Interviewer: Which protein is the target, and what do we start from?

Designer: The target is an HTH cro/C1-type domain-containing protein from bacteria, and the binder is an antibody Fv, with heavy chain H: and light chain L:.
Target sequence: MGKEIRLKFGRRIRRLREKKGWTQEELAYRAGLAVRQVQYLESKNPSPAKIDTIEMIAKAFGISCSRLLDL
Starting binder: VH: EVQLLESGGGLVQPGGSLRLTCATSGFTSKSVILSWVRQAPGKGLEWVSSYLLSGSKTYYADSVKGRFTISRDNSKSTLSLHMNSLRAEDSALYFCAKFELGDQPFTFSMSWGQGTLVTVSS VL: DIQMTQSPSTLSASVGDRVTITCRASQSINIFLAWYQQKPGKAPKLLIYTASNLQSGVPSRFSGSGSGTEFTLTISSLQPDDFATYYCQHHDFGSYTFGQGTKVEIK

A model of the two together, with the target as the first chain:
Amino acid sequence: MGKEIRLKFGRRIRRLREKKGWTQEELAYRAGLAVRQVQYLESKNPSPAKIDTIEMIAKAFGISCSRLLDL
Amino acid sequence: EVQLLESGGGLVQPGGSLRLTCATSGFTSKSVILSWVRQAPGKGLEWVSSYLLSGSKTYYADSVKGRFTISRDNSKSTLSLHMNSLRAEDSALYFCAKFELGDQPFTFSMSWGQGTLVTVSS
Amino acid sequence: DIQMTQSPSTLSASVGDRVTITCRASQSINIFLAWYQQKPGKAPKLLIYTASNLQSGVPSRFSGSGSGTEFTLTISSLQPDDFATYYCQHHDFGSYTFGQGTKVEIK
């Protein structure tokens, strides 16, 4: 699986989160994720995201899944 | 084991100041929100202020904004609420509370202290 | 601040009754609502978080539902230990407003 796309996704999550002034805890709470899941997604060795996880993050940011995945 | 212990309550005149502290012994996680919640005698719960540990972010209820300041001393594991320009409506039992995000999605834990009483009167 | 309004303010019920308490937010709070139980002289106890998630150790007779502006707490079969005051709370980063409370009393 593509590590490069996972790194791009993690950087996009971080950028969107920081633009809103949110900590990883705030994103995790609003998305209904464990804090560790957000940490892993944004890390240097990111885990793959499930499609459900992508949807939960998109809802937390108030954007569509397609908009979130515009890497 | 987490133990929350409030102190610093007392009798104070309107316009006066008071400093509440909460000892947060057993505190180990950074995924924590520390809060002050008050309850006037015979009344409901009212949120006052919160401190997000990992980002050092602070939040205030509109009723106390500009008058109260929440702060954290990590070296002493204490949460403080500095209250200025006190009014009669600030009289209440003040609880310290800890909200901790768990390791699983949508899992949280909550701990409360016993409260410290603040009375604002002439 | 977002205003949280509970109804009823007081509710009389018997052991075994189904009890429903409602909470309304002045604007949408998504699912970010918690329910607490408080007994006289005690600190509150978290029952439900994020509208419908039961806190560990809370009996399954408690349930929560709702999203947006309207939320309910239901006790399916009231037990003697359940006579208490219940609070809803908007629990989201930057907003932690409580409702005014609902006292559940013995009929």
Every structure and every outcome here is computed, not measured: the effect of each mutation is read from how a structure prediction model rates the interface.

Interviewer: The first design carries H:S31->N + L:F32->E + L:H91->N + L:F93->W. If the binder carried these, would its binding to the target get stronger?

Designer: Yes, it is predicted to get stronger, and all four are carried forward. I count residues straight along each chain, and those without a prefix are the target's. L:F32 packs on Y29 and R30; L:E32 still packs on Y29 and forms a salt bridge with R30. L:F93 packs on E25, E26 and Y29, and L:W93 covers the same three, though its backbone H-bond to R30 goes. L:H91 has a side-chain H-bond to Y29 that L:N91 lacks, but the backbone H-bond there stays. H:N31 touches E25 and V35 as lightly as H:S31 did. H:K57 also loses its bonds to G21 and E26. The likely gain is the new charge pairing plus a larger aromatic ring, but the four come together, so none can be credited alone.

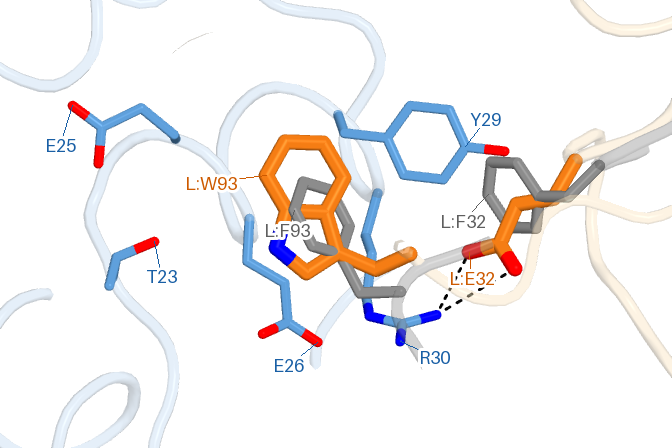
L:F93->W and L:F32->E beside target residues T23, E25, E26, Y29 and R30, with the old side chains gray, the new ones orange and the target's blue. Here and below, any dashes link polar atoms that lie close in one sampled model; the text goes by what most predictions agree on, which may be fewer bonds.

Interviewer: On that running best, explain what H:L101->F + L:D92->H does to the binding of the binder.

Designer: It is predicted to impair binding badly, so the running best stays. Before the change, H:L101 packs on E25 and Y29, and L:D92 holds a salt bridge with R30. Afterwards the model cannot settle on a placement for the binder, so there are no new contacts to read. Histidine lacks aspartate's firm negative charge, which probably matters opposite an arginine. How much the bulkier H:F101 adds to the damage is unclear.

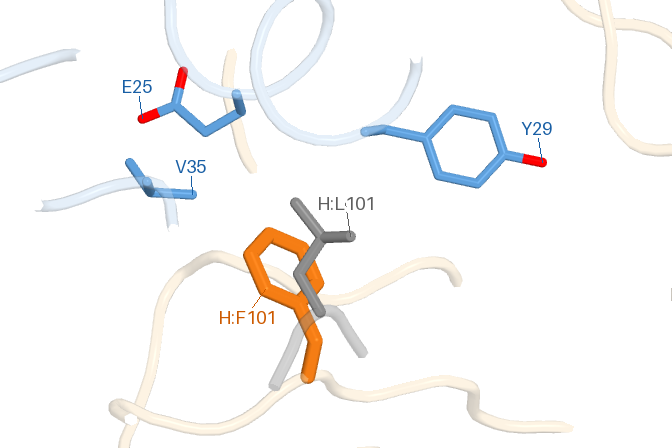
H:L101->F, laid onto the earlier design's pose, near target residues E25, Y29 and V35.

Interviewer: Does H:P105->G + L:W93->F favour binding or disfavour it?

Designer: It disfavours it strongly, by prediction, and neither mutation is kept. H:P105 sits in the heavy chain's third loop, lightly touching G32, L33, A34 and Q37. L:W93 packs on E25, E26 and Y29. With both replaced, the predicted complex loses its definition. Phenylalanine is a smaller ring than tryptophan, and glycine makes a loop more flexible; either could contribute, and this pair cannot separate them.

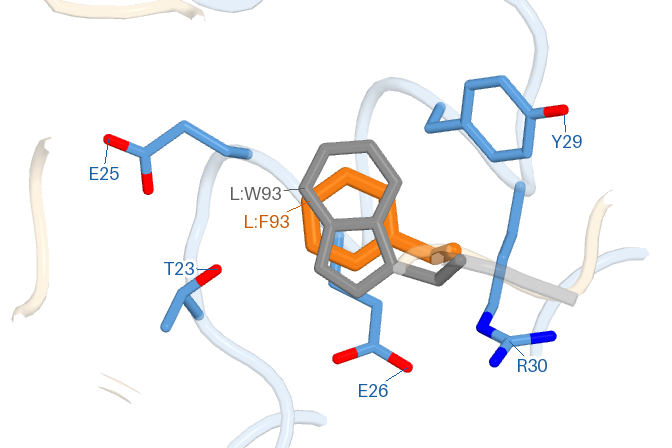
L:W93->F near target residues T23, E25, E26, Y29 and R30.

Interviewer: Please excuse the basic question, but what does H:K57->W + H:L101->S + H:Q104->L + H:F106->Q do to affinity for the target?

Designer: It reduces the predicted affinity by a large margin, and the running best is unchanged. H:K57 and H:Q104 are only light neighbours of G21 and A34. The other two do more: H:L101 packs on E25 and Y29, while H:F106 packs on G32 and M56 and shares a backbone-to-backbone H-bond with G32. The model finds no dependable pose for the new design. Swapping two greasy side chains for polar ones probably costs packing, but four changes at once leave the blame undivided.

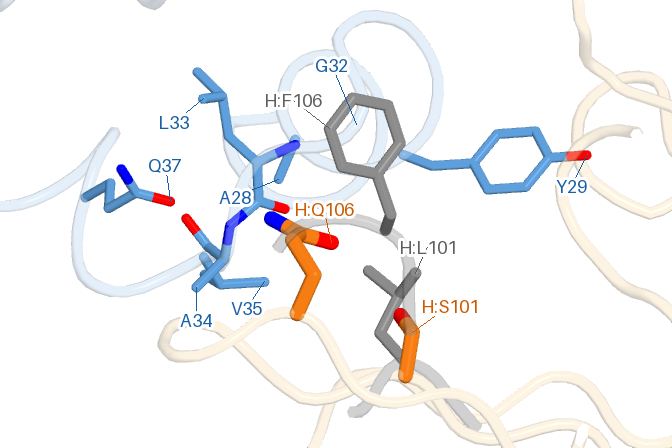
H:F106->Q and H:L101->S, laid onto the earlier design's pose, near target residues A28, Y29, G32, L33, A34, V35 and Q37.

Interviewer: Next is H:F106->G + L:E32->F + L:N91->H + L:W93->F. Does it reduce the binder's affinity for the target?

Designer: Yes, the predicted affinity falls, though less drastically than in the last design, and none of the four is kept. Three of them restore the starting light-chain residues. L:F32 packs on Y29 and R30 but gives up the salt bridge, L:H91 regains its side-chain H-bond to Y29, and L:F93 still reaches E25, E26 and Y29. H:G106 loses the packing and the backbone bond of H:F106, while H:P105 now packs on L33 and A34 and H:K57 bonds to the backbone of G21. The extra contacts evidently don't compensate; the lost charge pairing and smaller ring at L:93 are plausible reasons.

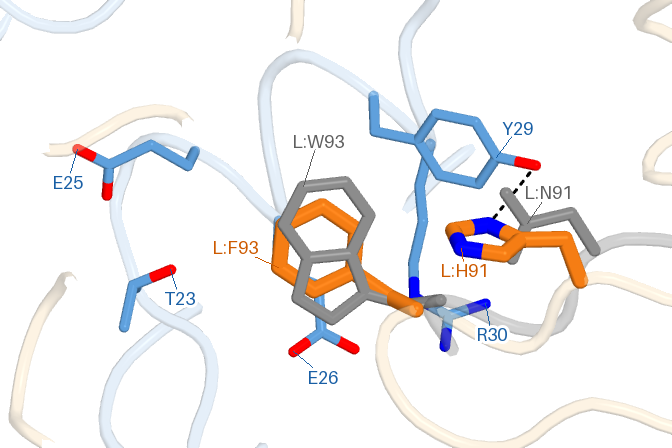
L:W93->F and L:N91->H near target residues T23, E25, E26, Y29 and R30.

Interviewer: Now a single mutation, L:D92->T. If the binder carried it, would its binding to the target get stronger?

Designer: No, it is predicted to weaken greatly, and L:D92 stays. Aspartate makes a salt bridge with R30. Threonine is uncharged and cannot, and the model loses its grip on the pose. As nothing else changes, the loss belongs to this position: a negative charge facing R30 appears to be needed.

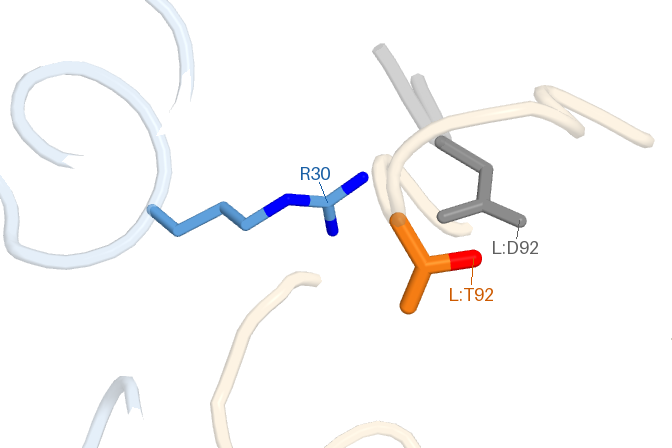
L:D92->T near target residue R30.

Interviewer: Explain what L:N91->D + L:D92->R does to the binding of the binder.

Designer: It impairs predicted binding severely, so the running best stands. L:N91 packs on Y29 and offers it a backbone H-bond, and next to it L:D92 pairs with R30. The new design has no trustworthy pose. Arginine at L:92 puts a positive charge where R30 is already positive, so repulsion is the likely problem. The aspartate at L:91 doesn't seem to make up for it, though its own effect isn't isolated.

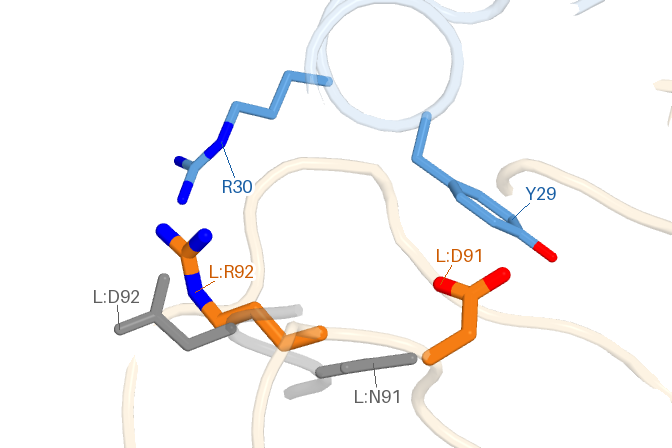
L:D92->R and L:N91->D near target residues Y29 and R30.

Interviewer: Does L:E32->W + L:W93->K favour binding or disfavour it?

Designer: It disfavours it, with a large predicted loss, and both are dropped. L:E32 packs on Y29 and pairs with R30; L:W93 packs on E25, E26 and Y29. With the replacements, the interface is no longer modelled with any certainty. Lysine could in principle attract E25 and E26, but it has no aromatic ring, and tryptophan at L:32 gives up the negative charge. Which one hurts more can't be told.

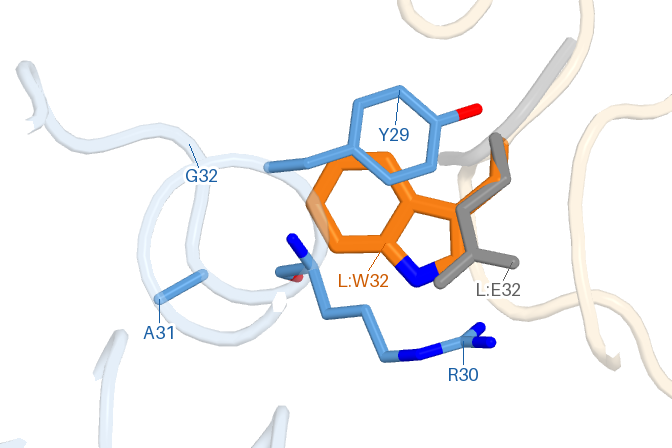
L:E32->W, laid onto the earlier design's pose, near target residues Y29, R30, A31 and G32.

Interviewer: What does H:Q104->R + L:E32->H do to affinity for the target?

Designer: It raises the predicted affinity by a large step, and both mutations are carried forward. H:Q104 grazes A34, and H:R104 has no lasting contact with the target. L:E32 has its salt bridge with R30, while L:H32 packs on both Y29 and R30. H:K57 also gains an H-bond to the backbone of G21. Histidine is both aromatic and polar, which may suit this spot better than glutamate, but the pair was changed together, so the credit is shared.

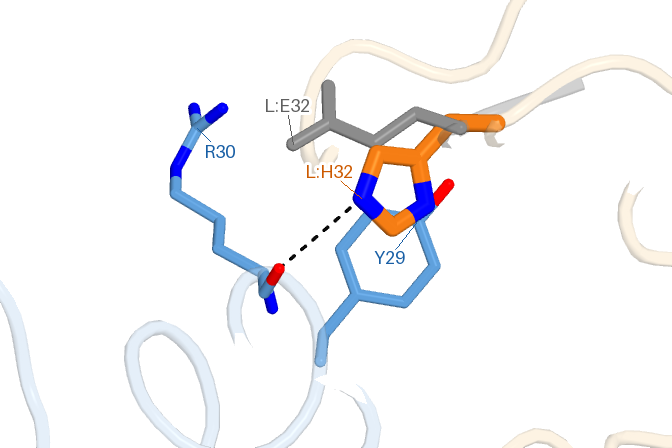
L:E32->H near target residues Y29 and R30.

Interviewer: On this new running best, does H:L101->F + H:D103->N + L:N30->T + L:D92->T reduce the binder's affinity for the target?

Designer: Yes, it is expected to reduce it heavily, and nothing is carried over. H:L101 packs on Y29, the backbone of H:D103 bonds to R36, L:N30 brushes R30 and K59, and L:D92 holds R30. None of this can be traced in the new design, whose pose is unreliable. L:D92->T did similar harm by itself, so losing that charge is a likely cause here too; the other three remain unresolved.

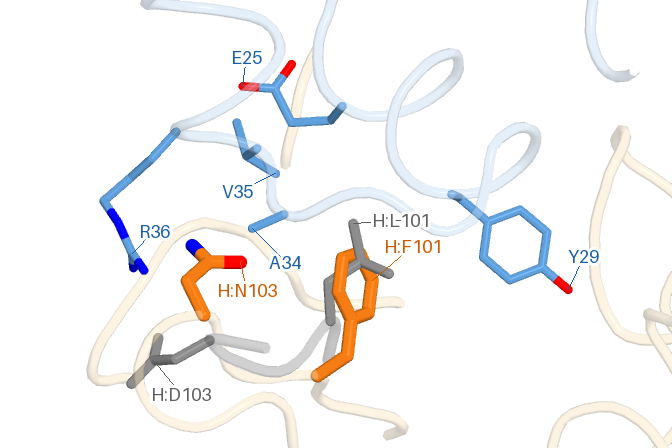
H:L101->F and H:D103->N, laid onto the earlier design's pose, near target residues E25, Y29, A34, V35 and R36.

Interviewer: If the binder carried H:F99->D + H:D103->S, would its binding get stronger?

Designer: No, the prediction is that it would weaken a great deal, and the running best stays. H:F99 packs on Y29, whereas H:D99 has no stable contact. H:S103 loses the backbone H-bond to R36 and only skims A34. Elsewhere H:K30 comes off E25 and H:S54 drops its H-bonds to T23 and E25. New packing by H:P105 on L33 and A34, and an H-bond from L:W93 to E26, don't rescue it. Replacing an aromatic ring with a small charged group beside Y29 is the likeliest fault, though the two mutations aren't separated.

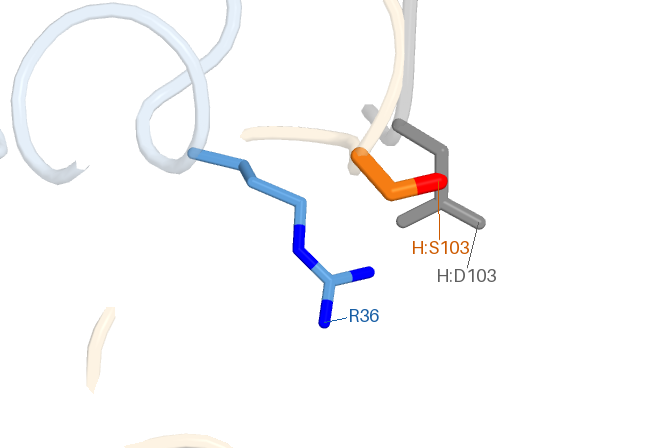
H:D103->S near target residue R36.

Interviewer: Explain what H:L101->F + H:P105->Y does to the binding.

Designer: It impairs it, by prediction, and neither is kept. Oddly, H:F101 packs on more of the target than H:L101 does, reaching E25 and V35 as well as Y29. H:Y105 keeps only a light touch on A34, where H:P105 also brushed G32, L33 and Q37. H:D103 gains backbone bonds with V35 and R36, and H:F106 shifts from M56 to L33. The contacts don't explain the loss; perhaps the bulkier side chains fit the loop poorly.

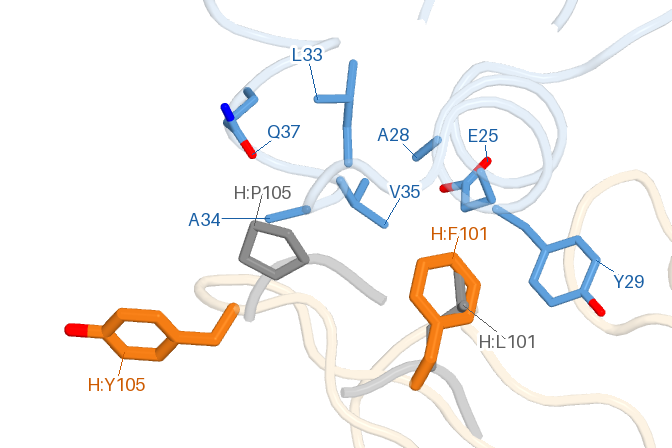
H:L101->F and H:P105->Y near target residues E25, A28, Y29, L33, A34, V35 and Q37.

Interviewer: H:F106->G comes back, this time alone. Does it favour binding or disfavour it?

Designer: Neither, it seems: predicted binding stays about the same, and the running best keeps H:F106. Glycine has no side chain to pack on G32 and M56, but the backbone-to-backbone H-bond with G32 survives, and H:P105 now packs on L33 and A34. That new packing may offset what the ring gave.

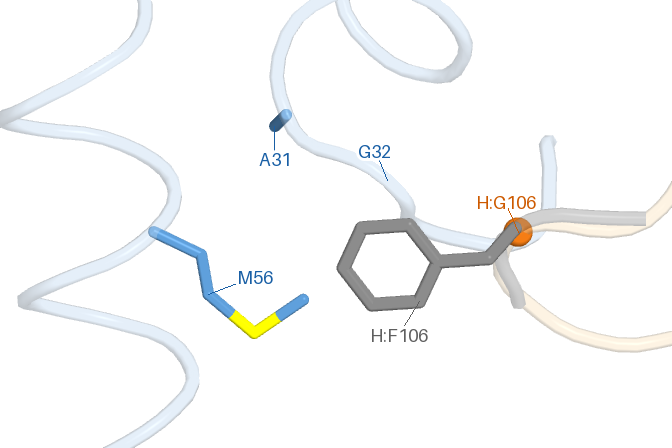
H:F106->G near target residues A31, G32 and M56.

Interviewer: And what does H:G55->Q + L:N91->F do to affinity?

Designer: It reduces it sharply in the prediction, so both are left out. Locally little looks wrong: H:Q55 packs on T23, which H:G55 only grazed, and L:F91 keeps the backbone H-bond and the packing on Y29. The losses are nearby, where H:S54 gives up its H-bonds to T23 and E25 and H:K30 leaves E25. A bulky glutamine beside H:S54 may disturb it, but L:F91 could equally share the blame.

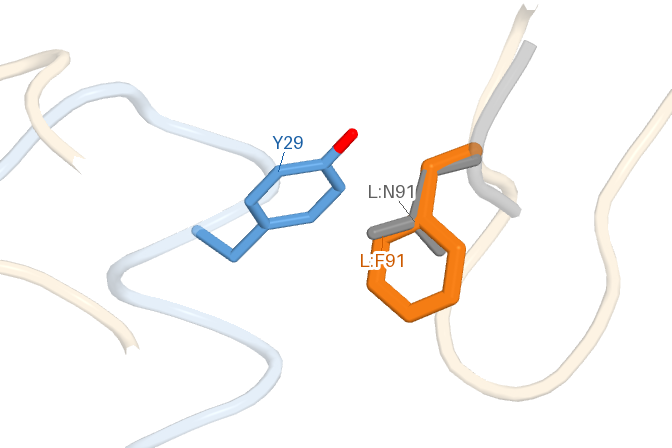
L:N91->F near target residue Y29.

Interviewer: Does H:F108->W reduce the binder's affinity for the target?

Designer: No, it is predicted to raise it, and the mutation is carried forward. H:F108 has no lasting contact with the target in the running best, while H:W108 lightly touches Y29. The larger aromatic ring probably reaches a little further. It is the only change, so the gain is its own.

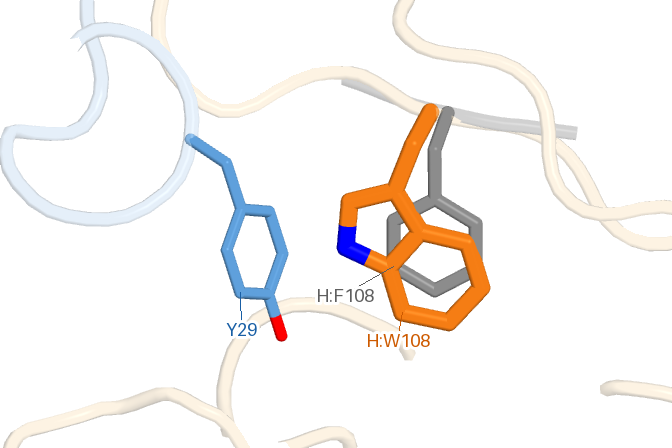
H:F108->W near target residue Y29.

Interviewer: With all the designs told, which is the overall best?

Designer: The one just described, predicted to bind far better than the start. It combines H:S31->N, H:Q104->R, H:F108->W, L:F32->H, L:H91->N and L:F93->W.
Final binder: VH: EVQLLESGGGLVQPGGSLRLTCATSGFTSKNVILSWVRQAPGKGLEWVSSYLLSGSKTYYADSVKGRFTISRDNSKSTLSLHMNSLRAEDSALYFCAKFELGDRPFTWSMSWGQGTLVTVSS VL: DIQMTQSPSTLSASVGDRVTITCRASQSINIHLAWYQQKPGKAPKLLIYTASNLQSGVPSRFSGSGSGTEFTLTISSLQPDDFATYYCQHNDWGSYTFGQGTKVEIK

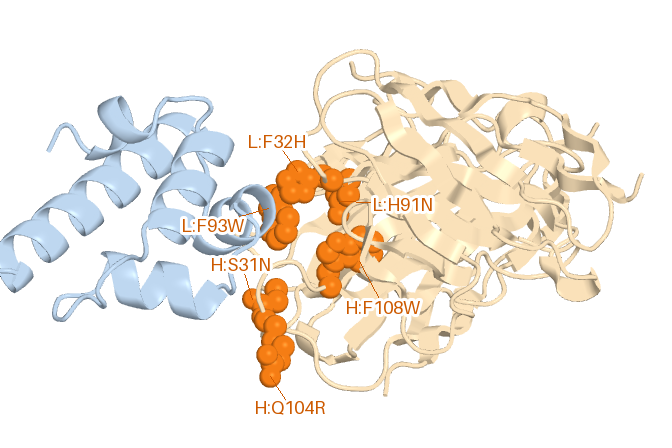
The whole final complex, with the target pale blue, the binder pale orange and the side chains that differ from the start as orange spheres.

Interviewer: So what does this target want from a binder?

Designer: The predictions favor a binder centred on Y29 and R30, with E25 and E26 alongside. The clearest demand is a negative charge at L:92 facing R30: threonine alone fails there, and histidine and arginine fail in company. At L:93 they favor tryptophan; phenylalanine and lysine appear only in weaker designs, always with other changes. At L:32, histidine is in the best design, ahead of glutamate, though it arrived with H:R104.

On the heavy chain, keep an aromatic ring at H:99 against Y29 and leucine at H:101, since every design replacing either one does worse, if never in isolation. Tryptophan at H:108 helps by itself. Keep H:S54 free to bond with T23 and E25, and be wary of bulk at H:55. H:106 is forgiving, as glycine alone costs nothing noticeable. Above all, avoid a positive charge facing R30, and don't judge by the number of contacts: some designs gain several and are still predicted to bind worse.